Binder variants against a KTSC domain-containing protein from Modestobacter

The target was a KTSC domain-containing protein from Modestobacter.

Target sequence: MLRAAVQSSSIATVGYDEEQQVLEIVFNDGRVYHFLEVPPERVLSLLRAESKGRFLNAEIKPDFDYRAVGRRWG

Starting binder: HKFSKEQKKEVKEGKKKVKRLVKLFEEKGIKVNVKPNEKGELKPSKDYAQMRYDMEPLPDDGVQIRALILMPDGTQVHFIIKLKPKNQ

All structures and effects on binding here are computational predictions, not measurements.

The first mutant was Ile30Lys, at a binder loop residue that rested against the target's Arg48. The predicted effect on binding was strongly unfavorable, so the starting binder remained the working design. The mutant could not be placed on the target with confidence. A plausible reason is that lysine put a positive charge beside arginine, where there had been a nonpolar contact.

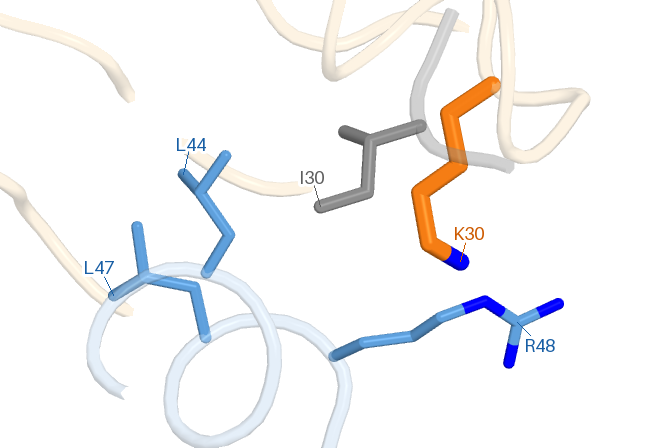
Ile30Lys laid onto the earlier pose, with the old side chain in gray, the new one in orange and target Leu44, Leu47 and Arg48 in blue. The close-ups each come from a single predicted structure, whose polar contacts are dashed; only those that persist from model to model count as bonds in the text.

Ile30Leu replaced the same isoleucine, next to target Arg48, with its isomer. It was evaluated for binding, and the computed call was strongly unfavorable. Leucine still lay against Arg48, so the contacts did not explain the drop. The loop may depend on isoleucine's beta-branched shape.

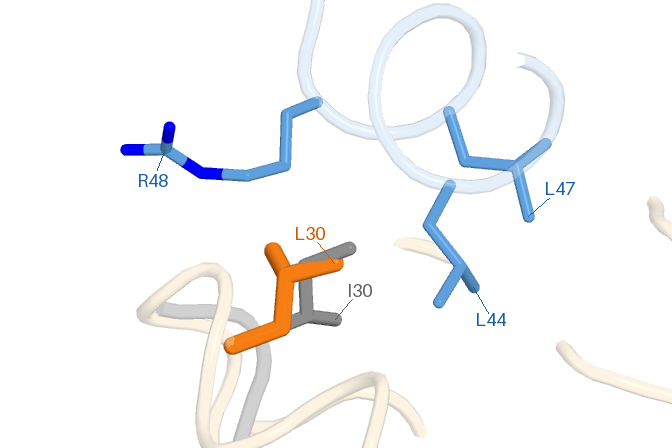
Ile30Leu with target Leu44, Leu47 and Arg48.

Phe25Ser/Lys82Tyr changed two binder sites. Phe25, in helix 1, packed against target Leu44 and Leu47, while Lys82, in strand 4, formed a salt bridge with target Asp17. This mutant was predicted to grip far more loosely than the working design, and it had no reliable bound arrangement. Losing the hydrophobic ring, the charge pair or both could have been responsible.

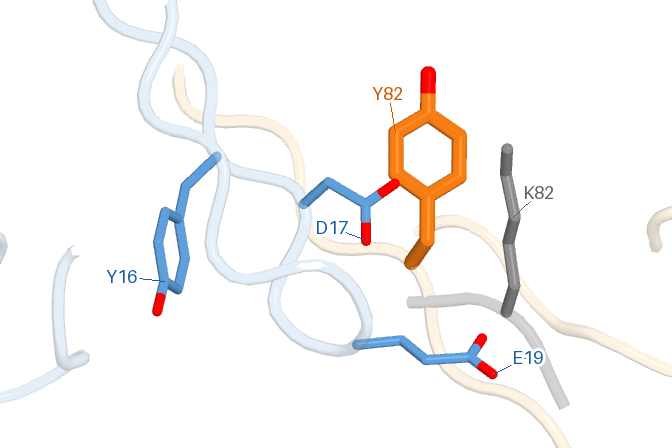
Lys82Tyr with target Tyr16, Asp17 and Glu19.

Ile30Tyr/Gln76Ile altered the loop contact with target Arg48 and a strand 4 residue whose backbone hydrogen-bonded to that of target Val14. Modelling suggested much poorer binding. Tyr30 lay against Arg48 and hydrogen-bonded to the target backbone at Leu47 and Arg48, but Ile76 only grazed target Thr13 and Val14. The new bonds may not have made up for disturbed strand pairing, though neither mutation could be blamed separately.

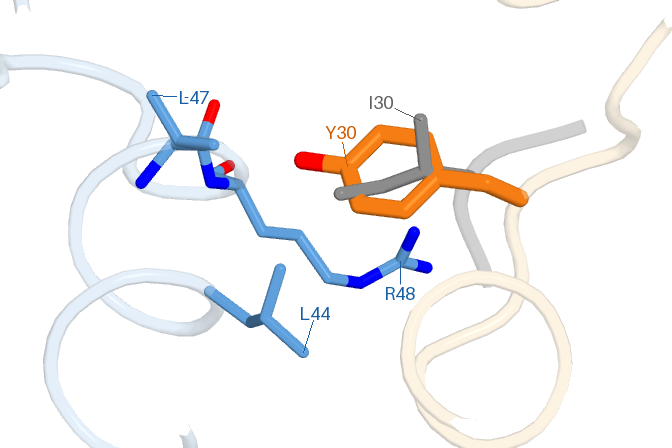
Ile30Tyr with target Leu44, Leu47 and Arg48.

Met71Val changed a residue in binder strand 3 that leaned on target Leu47. The prediction for binding was heavily unfavorable. Valine no longer reached Leu47 and only brushed target Lys52, suggesting that methionine's length was needed to complete this hydrophobic contact.

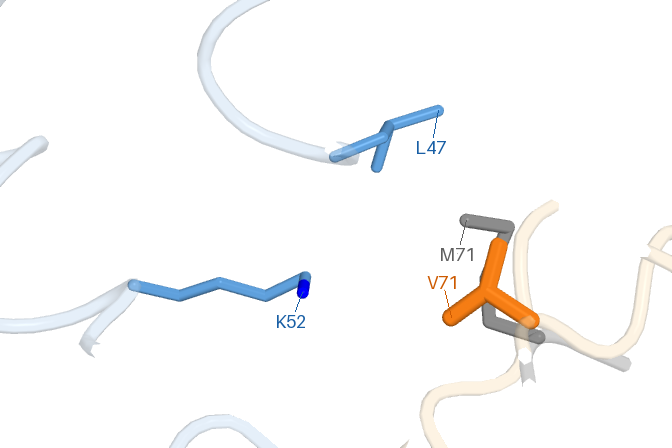
Met71Val with target Leu47 and Lys52.

Next came Lys28Tyr in binder helix 1. The lysine touched target Glu41 and Leu44, formed a salt bridge with Glu41, hydrogen-bonded to Ser45 and had a backbone hydrogen bond with Arg48. The computed call was favorable, and this mutant became the working design. Tyrosine gave up the salt bridge and the Ser45 bond, kept the backbone bond, and lay across Glu41, Leu44 and Arg48. Covering this face of the target helix with a broad ring was probably worth more than the polar links, for which water competes.

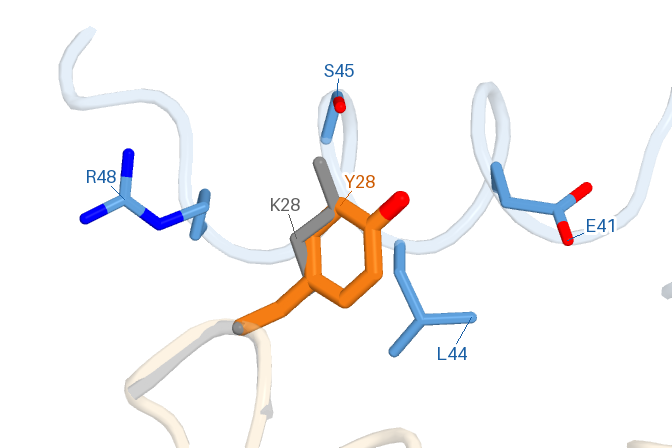
Lys28Tyr with target Glu41, Leu44, Ser45 and Arg48.

Lys82Arg was made on that background, where the binder's lysine had only marginal contact with target Asp17 and Glu19. The mutant was expected to hold the target about as tightly as the working design, and was not kept. Arginine formed salt bridges with both acids, but these brought no evident gain, perhaps because of the cost of stripping water from charged groups.

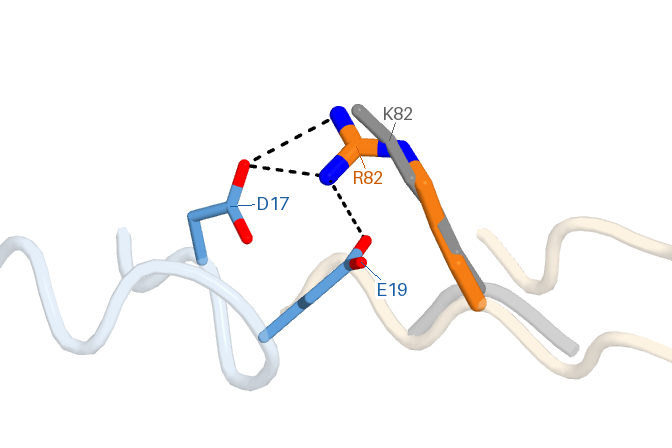
Lys82Arg with target Asp17 and Glu19.

Gly62Arg added a side chain in binder strand 3, where glycine had no consistent contact with the target. The prediction pointed to better binding, and Arg62 joined Tyr28 in the working design. It formed a salt bridge with target Glu19, while binder Lys82 regained its bridge to Asp17. A long, positive side chain seemed to suit this acidic stretch, although replacing glycine might also have steadied the strand.

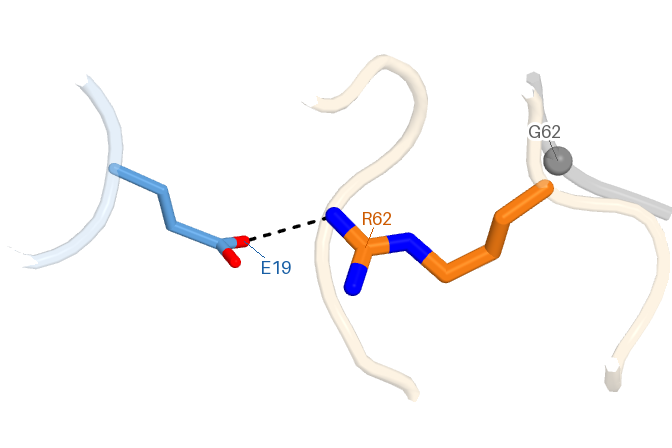
Gly62Arg with target Glu19.

Tyr28His exchanged the binder ring that now sat against target Glu41 and Leu44. The predicted effect on binding was essentially nil, and tyrosine stayed. Histidine touched the same two residues, so a smaller flat ring apparently could do the same job.

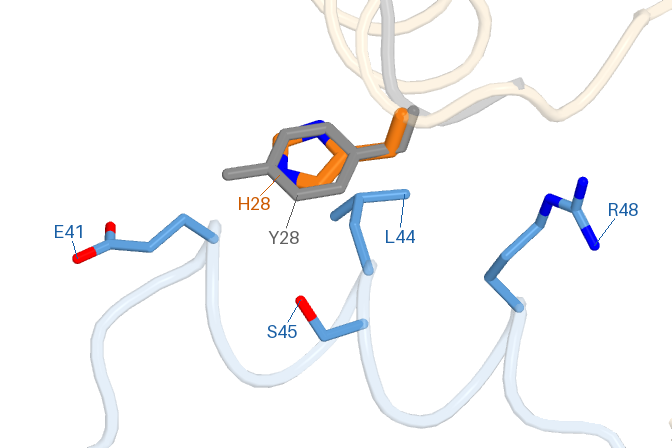
Tyr28His with target Glu41, Leu44, Ser45 and Arg48.

Met71His/Ile80Gln replaced the methionine on target Leu47 and a strand 4 isoleucine whose backbone paired with target Tyr16 and Glu18. When evaluated, the pair drew a strongly unfavorable prediction, and no trustworthy complex emerged. Histidine may have been a poor partner for Leu47, or glutamine may have supported the strand less well than isoleucine. The two effects could not be separated.

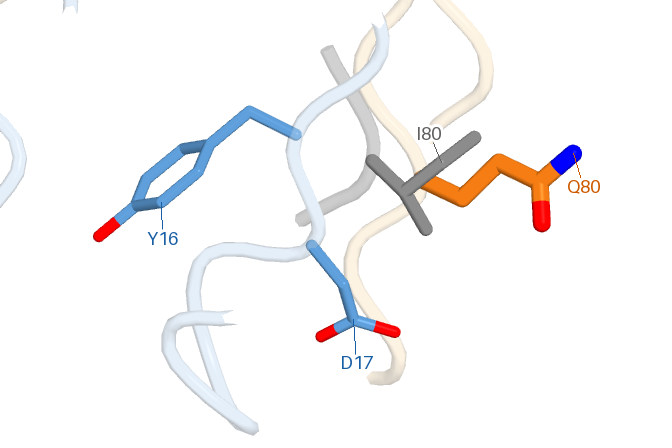
Ile80Gln laid onto the earlier pose, with target Tyr16 and Asp17.

Leu24Tyr changed a binder helix 1 residue that contacted target Leu44. The modelled grip was about as tight as the working design's, so leucine was retained. Tyrosine reached target Pro40, Glu41 and Leu44 and hydrogen-bonded to Glu41. There appeared to be room for a ring here, but leucine may already have supplied the useful contact.

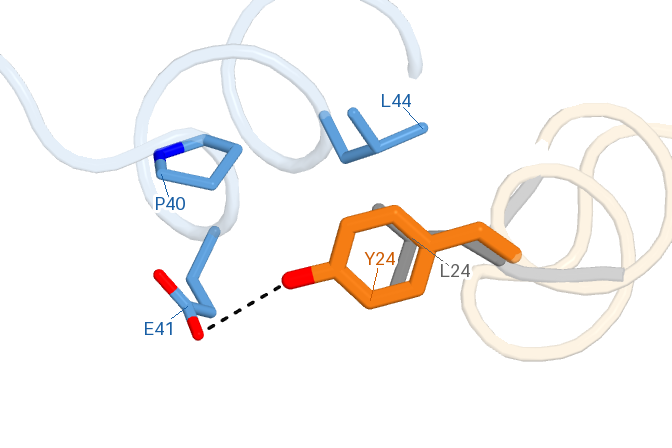
Leu24Tyr with target Pro40, Glu41 and Leu44.

Arg62Leu replaced the binder arginine that paired with target Glu19. The calculation suggested poorer binding, and arginine stayed. Leucine, like the original glycine, made no lasting contact with the target. This implied that arginine's charge or reach mattered, beyond simply having a side chain there.

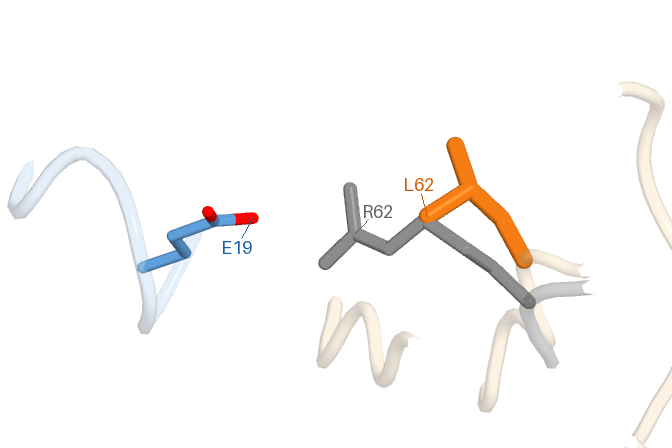
Arg62Leu with target Glu19.

Glu10Leu/Lys82Arg combined a binder helix 1 position that had no regular target contact with the lysine that bridged to target Asp17 and touched Glu19. The predicted effect was favorable, and both mutations entered the working design. Leu10 made no steady contact either. Arg82 formed salt bridges with Asp17 and Glu19 and lay against the latter, while binder Arg62 lost its own bridge to Glu19. Lys82Arg alone had been neutral, but that was before Arg62 was present, so the credit could not be assigned. Leu10 might have stabilized the helix or helped by removing a negative charge.

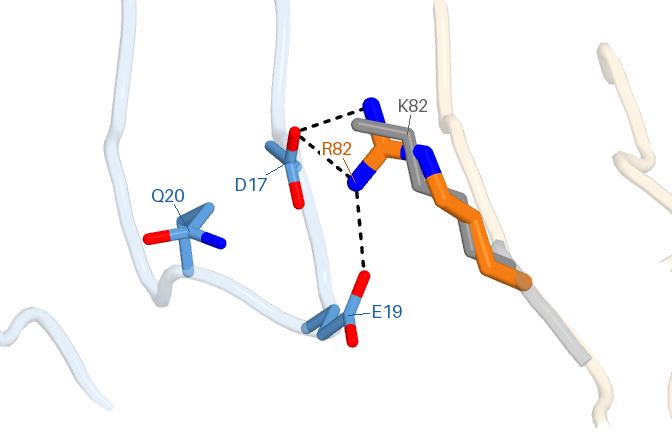
Lys82Arg with target Asp17, Glu19 and Gln20.

Phe25Glu/Tyr28Gln changed two rings in binder helix 1. Phe25 sat on target Leu44 and Leu47, and Tyr28 on Glu41, Leu44 and Arg48. The computed call on binding was strongly unfavorable, and the binder's placement became uncertain. Two flexible polar side chains, one of them charged, were probably poor cover for the target's leucines.

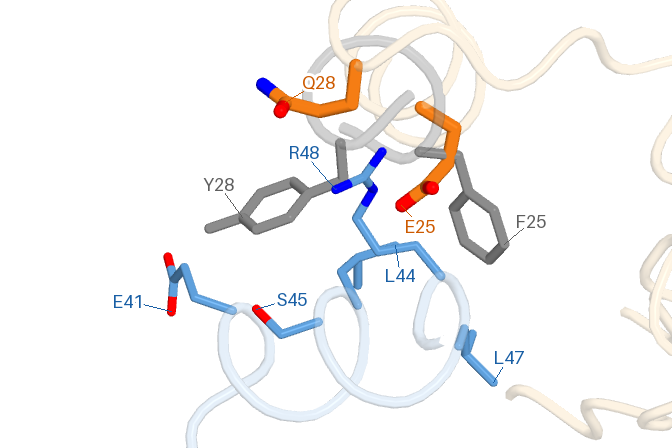
Phe25Glu/Tyr28Gln laid onto the earlier pose, with target Glu41, Leu44, Ser45, Leu47 and Arg48.

Tyr28Asp/Ile30Lys replaced that same tyrosine, spanning target Glu41, Leu44 and Arg48, and the loop isoleucine, which now touched Leu47 and Arg48. The mutant was predicted to hold on far more loosely than the working design. Asp28 contacted Arg48 and formed a salt bridge with it, Lys30 scarcely reached that arginine, and binder His78 picked up a contact with target Thr13. These additions apparently could not replace the lost packing on Leu44 and Leu47. Ile30Lys had already fared badly alone, so the aspartate's share was unclear.

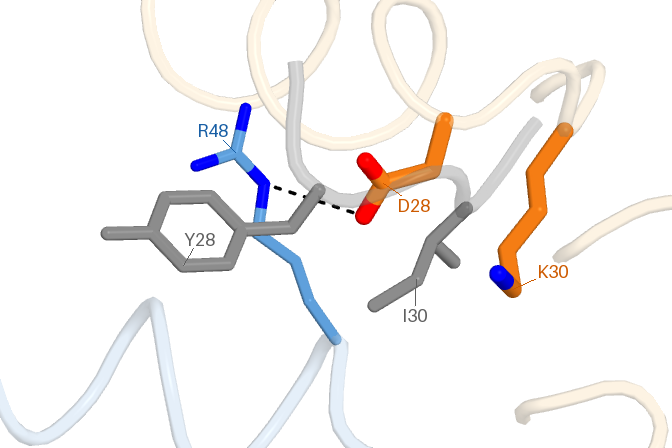
Tyr28Asp/Ile30Lys with target Arg48, the old binder laid onto the new pose.

Val77Asn changed a binder strand 4 residue that sat against target Leu47. Modelling indicated much poorer binding and gave no dependable docked structure. Asparagine is close to valine in size but is polar and less suited to strands, so it may have weakened both the hydrophobic contact and the neighboring backbone pairing.

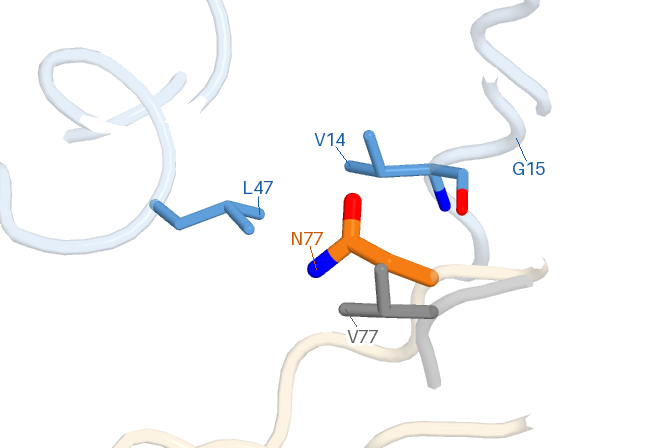
Val77Asn laid onto the earlier pose, with target Val14, Gly15 and Leu47.

The best design overall carried Glu10Leu/Lys28Tyr/Gly62Arg/Lys82Arg. It ranked far above the starting binder in predicted binding, and its interface was modelled with confidence.

Final binder: HKFSKEQKKLVKEGKKKVKRLVKLFEEYGIKVNVKPNEKGELKPSKDYAQMRYDMEPLPDDRVQIRALILMPDGTQVHFIIRLKPKNQ

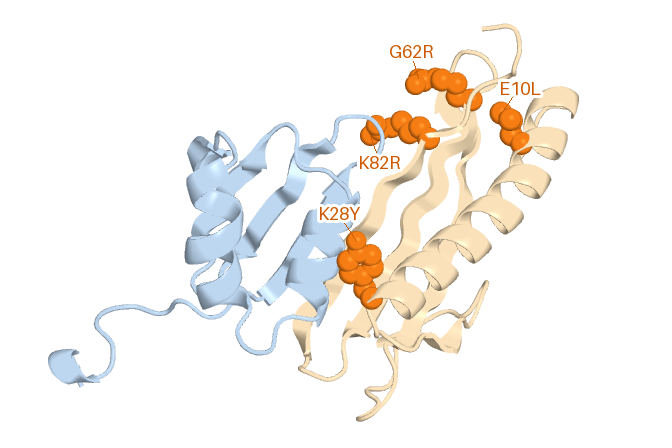
The whole final complex, with the target in pale blue, the binder in pale orange and the side chains that differ from the start as orange spheres.

Taken together, the predictions favored a binder that paired a strand with the target and covered the nonpolar face of the adjoining helix. Binder Gln76, His78 and Ile80 supplied backbone hydrogen bonds along target Ala12, Val14, Tyr16 and Glu18, while binder Phe79 rested on target Tyr16 and Val43. Around target Leu44 and Leu47, the preferred binder residues were an aromatic Phe25, a long Met71, and beta-branched Ile30 and Val77. Position 28 did best with a flat ring, either tyrosine or histidine, and position 24 accepted leucine or tyrosine.

Around that core, the favored design matched the target's charges, with binder Lys17 against target Glu18, binder Asp73 against target Lys52, and binder Arg82 against target Asp17 and Glu19. Arginine was also preferred at binder position 62, although its salt bridge did not persist. The predictions argued against shortening Met71, reshaping Ile30 even to leucine, or putting polar or charged side chains into the cluster on target Leu47, and an extra hydrogen bond or salt bridge did not by itself ensure better predicted binding.